# Replacements in a nanobody designed against dinitrogenase iron-molybdenum cofactor

The target was the protein annotated as dinitrogenase iron-molybdenum cofactor, from Mycoplasmatota.

Target sequence: MLVVAIAVKDNLIAQHFGHCDYFKVYEVENNQIKNDYQIKNPPHQKGALPNFLYQNNINVVITGNLGEMAVNNLVNLGIEAIRGVEGQPEEIIKKYLNNTLESSNVICEEHQNHNH

Starting nanobody, numbered sequentially along the chain: QVQLQESGGGLVQAGGSLRLSCAASGNTFRDYVMGWYRQAPGKERELVASIFSEGNAFYADSVKGRFTISRDNAKNTVYLQMNSLKPEDTAVYYCAAVPRSRAAAFIKNLLGELYWGQGTQVTVSS

Computed backbone of the complex, before any changes:
């Protein structure tokens, strides 16, 4: 069971991970959505979101913008982060599962470990 | 079930470089988090680096800035580029994999949950 969370604000992918209204969560097995639900963004605590997602068994989070500290915290909890994504959650999850999801390079910081 | 085969080990002088490769066979390579462990004589096996299916990577503090993990999902291969090698990097290097739904196994060093390759020896002479 793969658990994918999409950060949502105003029915679109949230541009700021920590200021989303809720996470749309998809439970996926054999590349098929088995269940979907929402979990509300928790009350104001800096740095608490990665642990919150971990406690909710999230494996992958998809968001529009994501800072370096949040990426590091997610990776350290075994959660994959996909950033630079636009659109509605229902479209995004389908593209993700079909391996056609595009991420914008505008949000990605340049990596010294490039293209090998 | 995934099967893993390492290559690229050998003898190298301190300050030198090596590139390890791990070919994965079986279906669904993209469904696995891939990684490298190493084990020096008389030591416990330790995580060196891991990489998620979409490219996020984790590195042990002892190798940050010197080692780079990468993967080619089209070729079902994971790489470890090792630069500025030191004698303390001498070990058997093991390719490892786990389904991405259990990716925390790499971070928590839960060795029994990982699929393993046979290992390749890296020896760094002073």

All structures and outcomes here were computed, and none has been checked by experiment.

Variant 1. The replacement G55→V added a branched side chain in the binder's CDR2, where glycine had only grazed target E80. Its predicted effect on binding was neutral, so the starting nanobody remained the working design. The valine just brushed target N105, probably burying too little surface to matter.

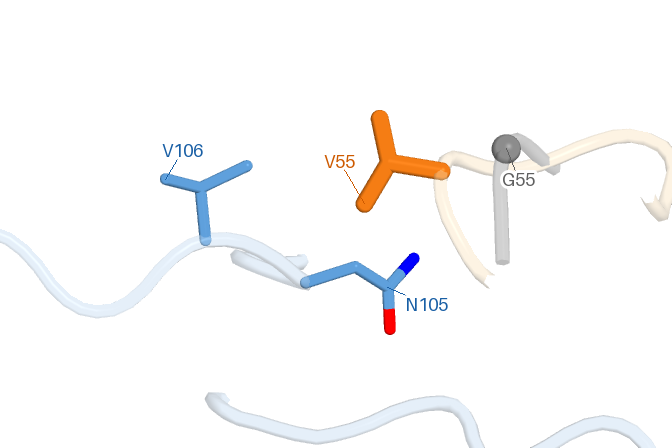
G55→V beside target N105 and V106, with the old side chain in gray, the new one in orange and target residues in blue. Dashes in these pictures mark polar contacts in a single prediction; the text goes by what most predictions agree on, which may be fewer bonds.

Variant 2. S53→L, also in CDR2, replaced a serine that hydrogen-bonded to E80 on a target strand. The predicted verdict was stabilizing for binding, and L53 entered the working design. Leucine made only faint contact with E80, so the contacts did not explain the gain. The serine's hydrogen bond was apparently dispensable, perhaps because water could satisfy the same polar groups.

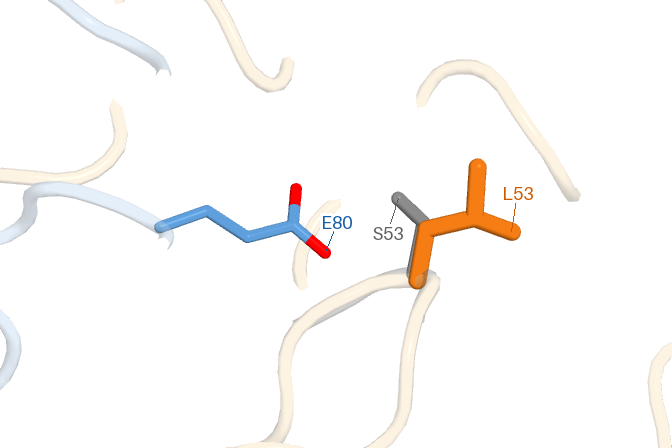
S53→L beside target E80.

Variant 3. S101→W put a large aromatic ring in CDR3, where serine made a backbone hydrogen bond to N59 in a target loop. Compared with the working design, the variant lost predicted affinity and was set aside. Tryptophan kept that bond and lay against target M1 and L2. Elsewhere, binder R30 gained contact with target N99, while binder K108 lost its packing against target Y54. The ring may have been accommodated only by shifting the rest of the interface.

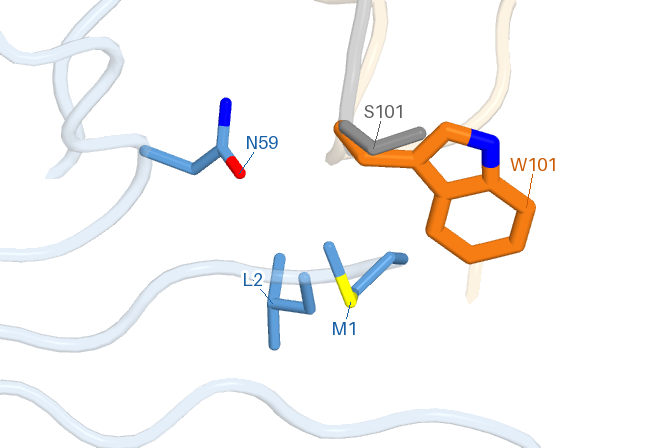
S101→W with target M1, L2 and N59.

Variant 4. S101→L placed a branched hydrocarbon at the same site, in place of the serine bonded through the backbone to target N59. With leucine introduced, the prediction was a severe impairment, and serine stayed. The binder could not be placed reliably on the target, leaving no contacts to interpret. Crowding was a possible cause, although size alone could not explain why leucine fared worse than tryptophan.

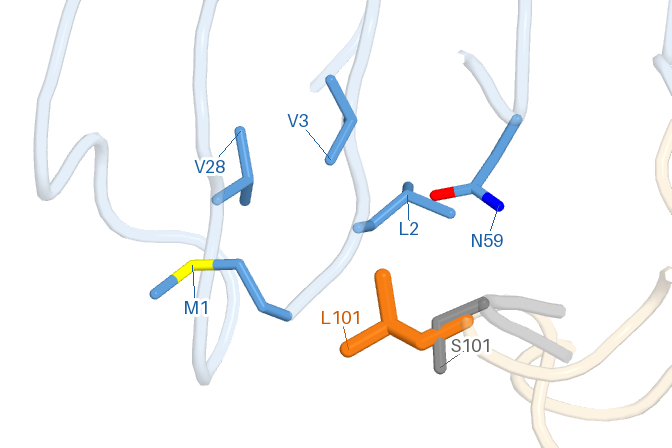
S101→L laid onto the earlier design's pose, with target M1, L2, V3, V28 and N59.

Variant 5. S101→E brought a negative charge to the position that hydrogen-bonded to target N59. The modelled complex formed far less readily, and the replacement was dropped. Again no dependable binding arrangement emerged. Glutamate is larger than serine, and stripping water from its charge near the nonpolar target M1 and L2 may have added a further cost.

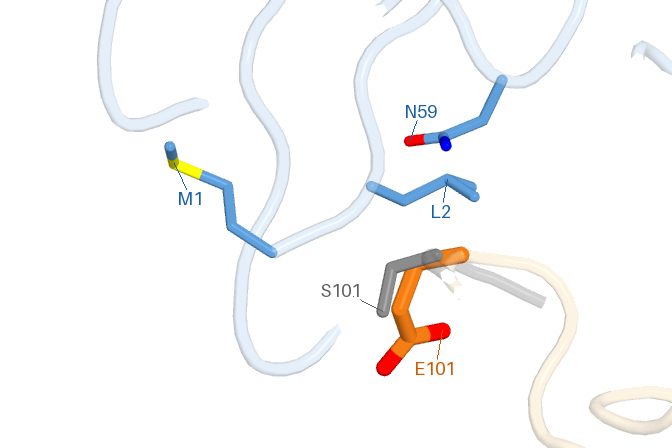
S101→E with target M1, L2 and N59.

Variant 6. F52→L exchanged a CDR2 phenylalanine that rested on the target's helical V75, loop residues G78 and I79, and strand residue E80. The computed effect on binding was strongly unfavorable, so F52 was retained. The variant's position on the target was uncertain. Leucine preserved the hydrophobic character, but it probably could not cover this patch as a broad, flat ring did.

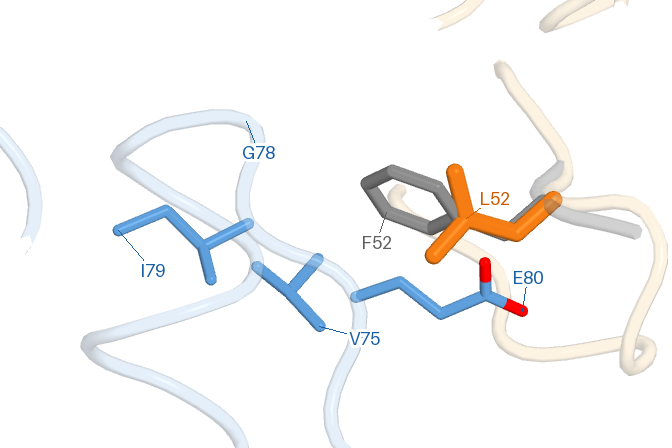
F52→L laid onto the earlier design's pose, with target V75, G78, I79 and E80.

Variant 7. S101→M gave a flexible, unbranched side chain to the CDR3 position bonded to target N59. The predicted verdict was destabilizing, and the working design was unchanged. Methionine preserved the backbone hydrogen bond and leaned on target L2. As with tryptophan, extra nonpolar contact brought no benefit, suggesting that the loop sat best with a small residue here.

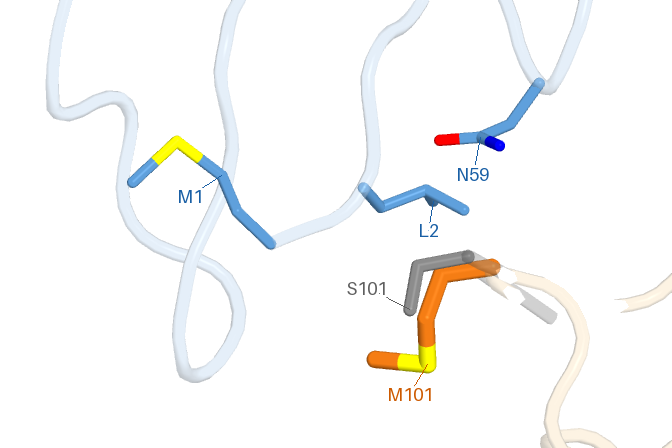
S101→M with target M1, L2 and N59.

Variant 8. F52→W enlarged the binder ring that covered target V75, G78, I79 and E80. Relative to the working design, predicted affinity fell sharply, and phenylalanine stayed. No trustworthy complex was obtained. Aromatic character was evidently not enough: with both a smaller and a larger side chain disfavored, the site seemed to select for shape.

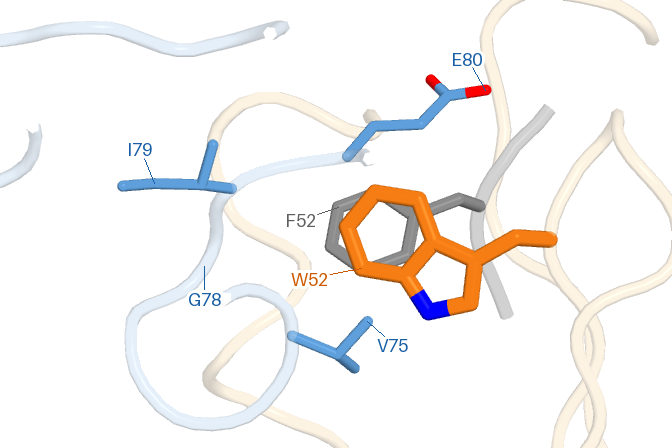
F52→W with target V75, G78, I79 and E80.

Variant 9. A57→D added an acid in CDR2, where alanine had only marginal contact with target V75. With aspartate in place, the prediction was essentially no change in binding, and it was not carried forward. Contact with V75 remained marginal, and binder K108 lost its packing against target Y54. Position 57 probably lay far enough toward the rim for a charge to stay in water.

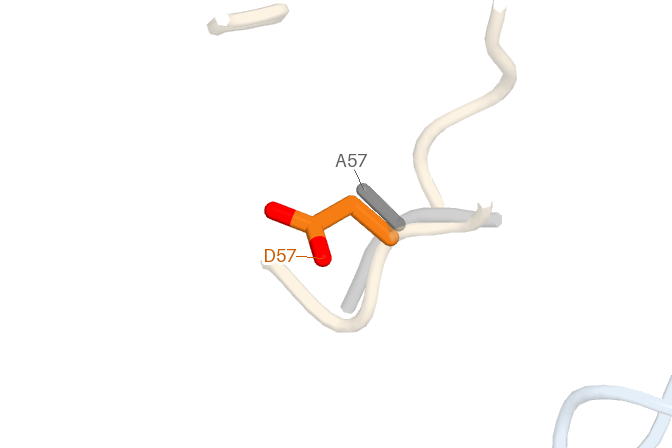
A57→D, with no target residue close enough to be drawn.

Variant 10. A57→K put the opposite charge in place of the same alanine, which just reached target V75. The modelled complex formed more readily, and K57 joined L53 in the working design. Lysine also did no more than skim V75, so direct contacts did not account for the gain. Long-range attraction to acidic target residues was conceivable, though aspartate had shown no matching penalty.

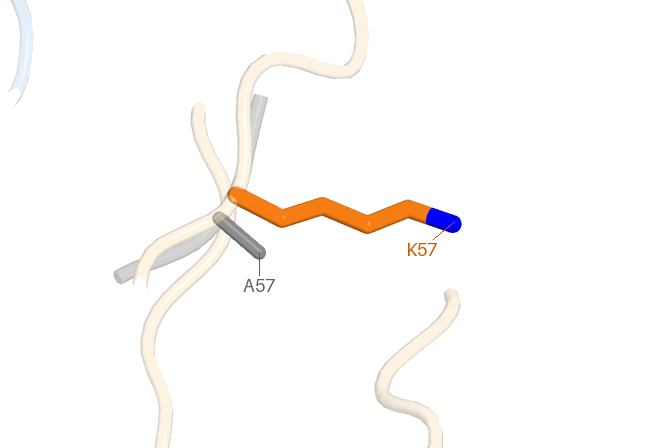
A57→K, with no target residue close enough to be drawn.

Variant 11. F52→L was evaluated again, now with K57 present, removing the ring that lay across target V75, G78, I79 and E80. The predicted call was strongly unfavorable, and F52 remained. Once more the binder found no well-defined placement. The gain at position 57 apparently could not compensate for losing the ring.

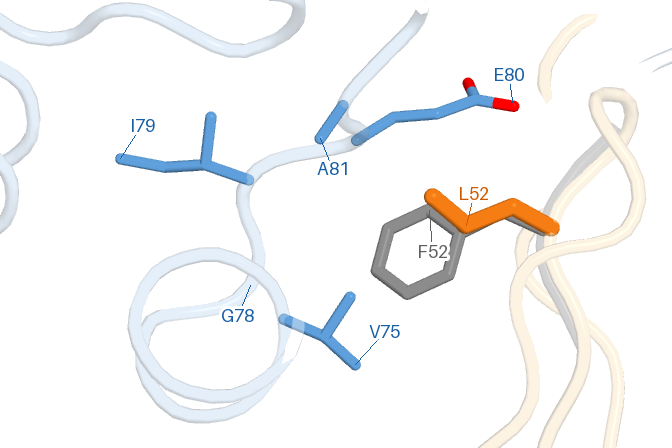
F52→L laid onto the earlier design's pose, with target V75, G78, I79, E80 and A81.

Variant 12. E54→D shortened a CDR2 glutamate that made a backbone hydrogen bond to target E80 and nestled against E80 and I82. The computed verdict was heavily destabilizing, and the replacement was discarded. The modelled complex was too uncertain to yield contacts. Since the charge was unchanged, reach was the likelier issue: with one methylene fewer, the side chain may have covered less of I82 and held its acid nearer that of E80.

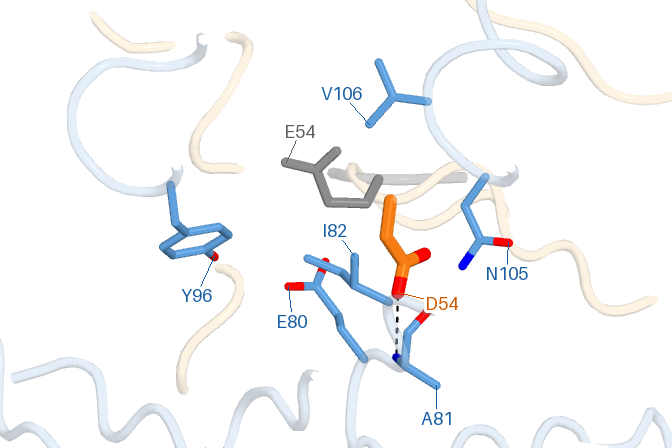
E54→D with target E80, A81, I82 and Y96.

Variant 13. F52→R set a long, positively charged side chain where phenylalanine had covered target V75, G78, I79 and E80. Against the working design, the variant showed a large loss of predicted affinity and was not kept. It could not be docked with any certainty. Although the acidic E80 was nearby, arginine, like leucine and tryptophan, presumably could not reproduce the fit of the phenyl ring.

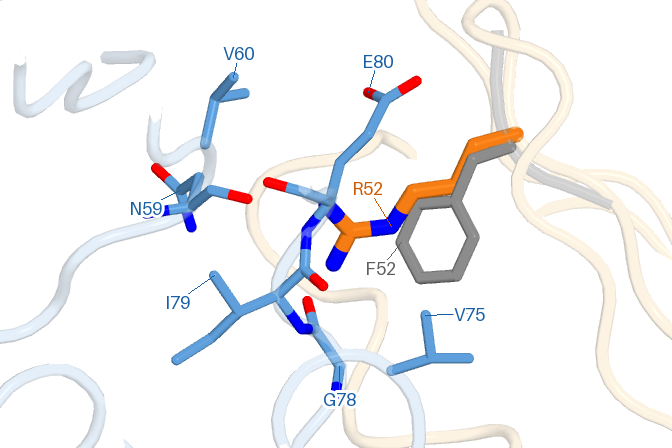
F52→R laid onto the earlier design's pose, with target N59, V75, G78, I79 and E80.

Variant 14. S101→T added just a methyl group to the binder serine that hydrogen-bonded to target N59. With threonine introduced, the prediction was impaired binding, so serine was kept. Threonine touched target M1 and L2, and binder F58 gained contact with target N76, but the backbone bond to N59 disappeared. Branching close to the backbone may have disturbed the loop. Losing that bond could not be the general explanation here, since tryptophan and methionine had kept it and still fared worse.

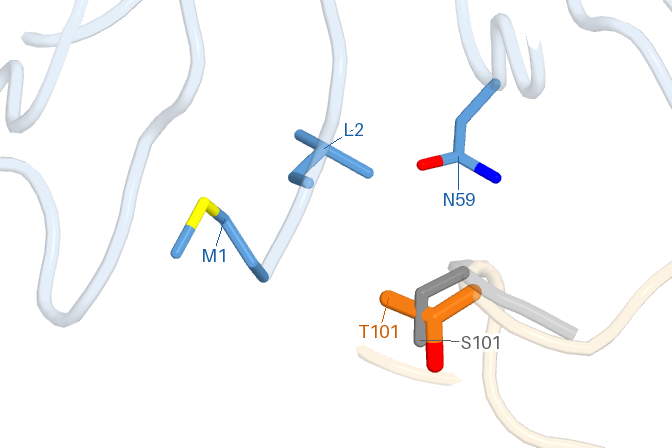
S101→T with target M1, L2 and N59.

Variant 15. R100→W replaced a CDR3 arginine that lay along target L2, formed a salt bridge with E80 and hydrogen-bonded to the helical Y96. The modelled complex formed much less readily, and R100 stayed. No credible binding mode was found. A rigid, uncharged ring probably could not match the arginine's combination of a flexible nonpolar stem and a charged, hydrogen-bonding tip.

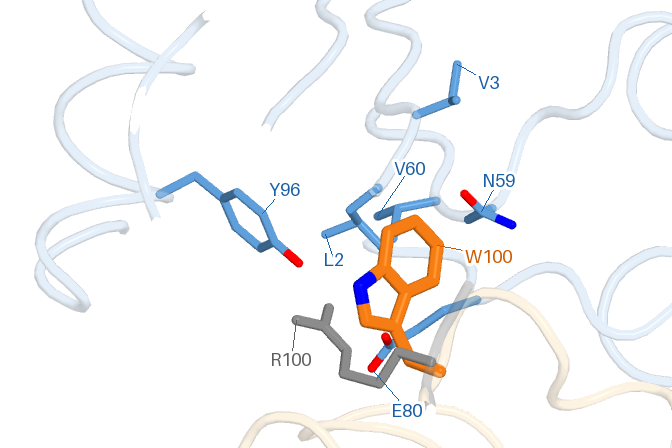
R100→W laid onto the earlier design's pose, with target L2, N59, E80 and Y96.

Variant 16. E54→Y substituted an aromatic residue for the binder glutamate that contacted target E80 and I82 and bonded to E80 through the backbone. The predicted effect on binding was favorable, and the tyrosine entered the working design. It kept those interactions, extended over target Y96 and S103, and hydrogen-bonded to the backbone of target L101. Binder R30, F58 and S101 gained packing with target N99, N76 and L2, respectively, while binder R100 lost its salt bridge to E80. Greater reach and the removal of an acid beside E80 probably both helped, consistent with the result for the shorter aspartate.

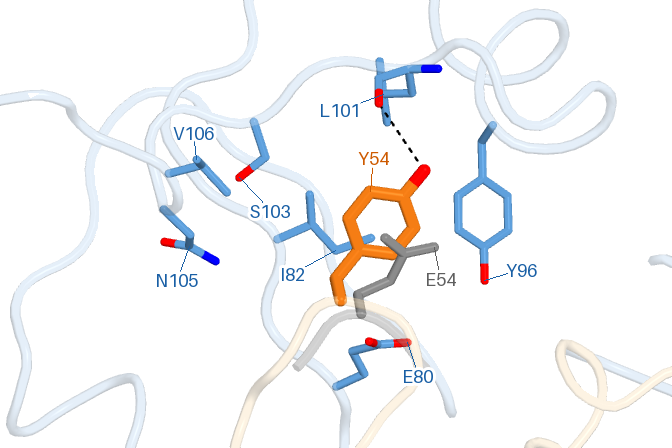
E54→Y with target E80, I82, Y96, L101 and S103.

The best design overall carried S53→L, A57→K and E54→Y. It was predicted to bind far better than the starting nanobody, and its interface was modelled with confidence.

Final sequence: QVQLQESGGGLVQAGGSLRLSCAASGNTFRDYVMGWYRQAPGKERELVASIFLYGNKFYADSVKGRFTISRDNAKNTVYLQMNSLKPEDTAVYYCAAVPRSRAAAFIKNLLGELYWGQGTQVTVSS

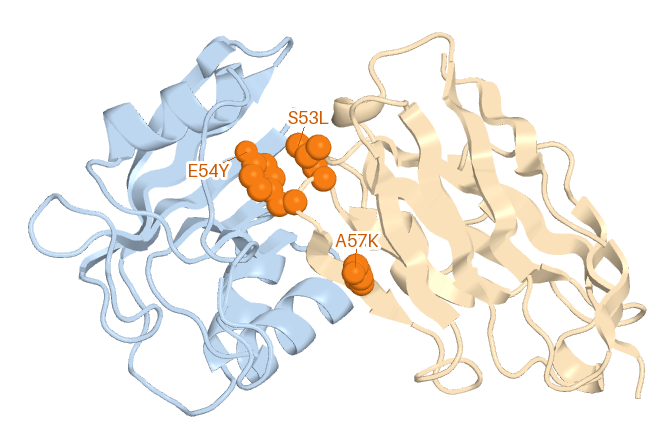
The whole final complex, with the target in pale blue, the binder in pale orange and the side chains that differ from the start as orange spheres.

For this target, the predictions favored a CDR2 fitted closely to the stretch from V75 to I82. That meant phenylalanine at binder position 52, and at 54 a tyrosine reaching on to target Y96 and L101. Backbone hydrogen bonds tied binder residues 53 and 54 to target E80. Leucine at 53 and lysine at 57 were preferred for reasons the contacts left unclear, while position 55 tolerated valine.

In CDR3, the predictions favored arginine at 100, against target L2 and Y96, and a small serine at 101, beside target N59. Binder R30, N56, F58, A103, I107 and K108 completed the interface, but they were never varied, so their preferences remained unknown. The changes predicted to weaken binding, and so best avoided, were reshaping F52, shortening the acid at 54, trading R100 for a bulky ring and enlarging S101, even where that added contacts.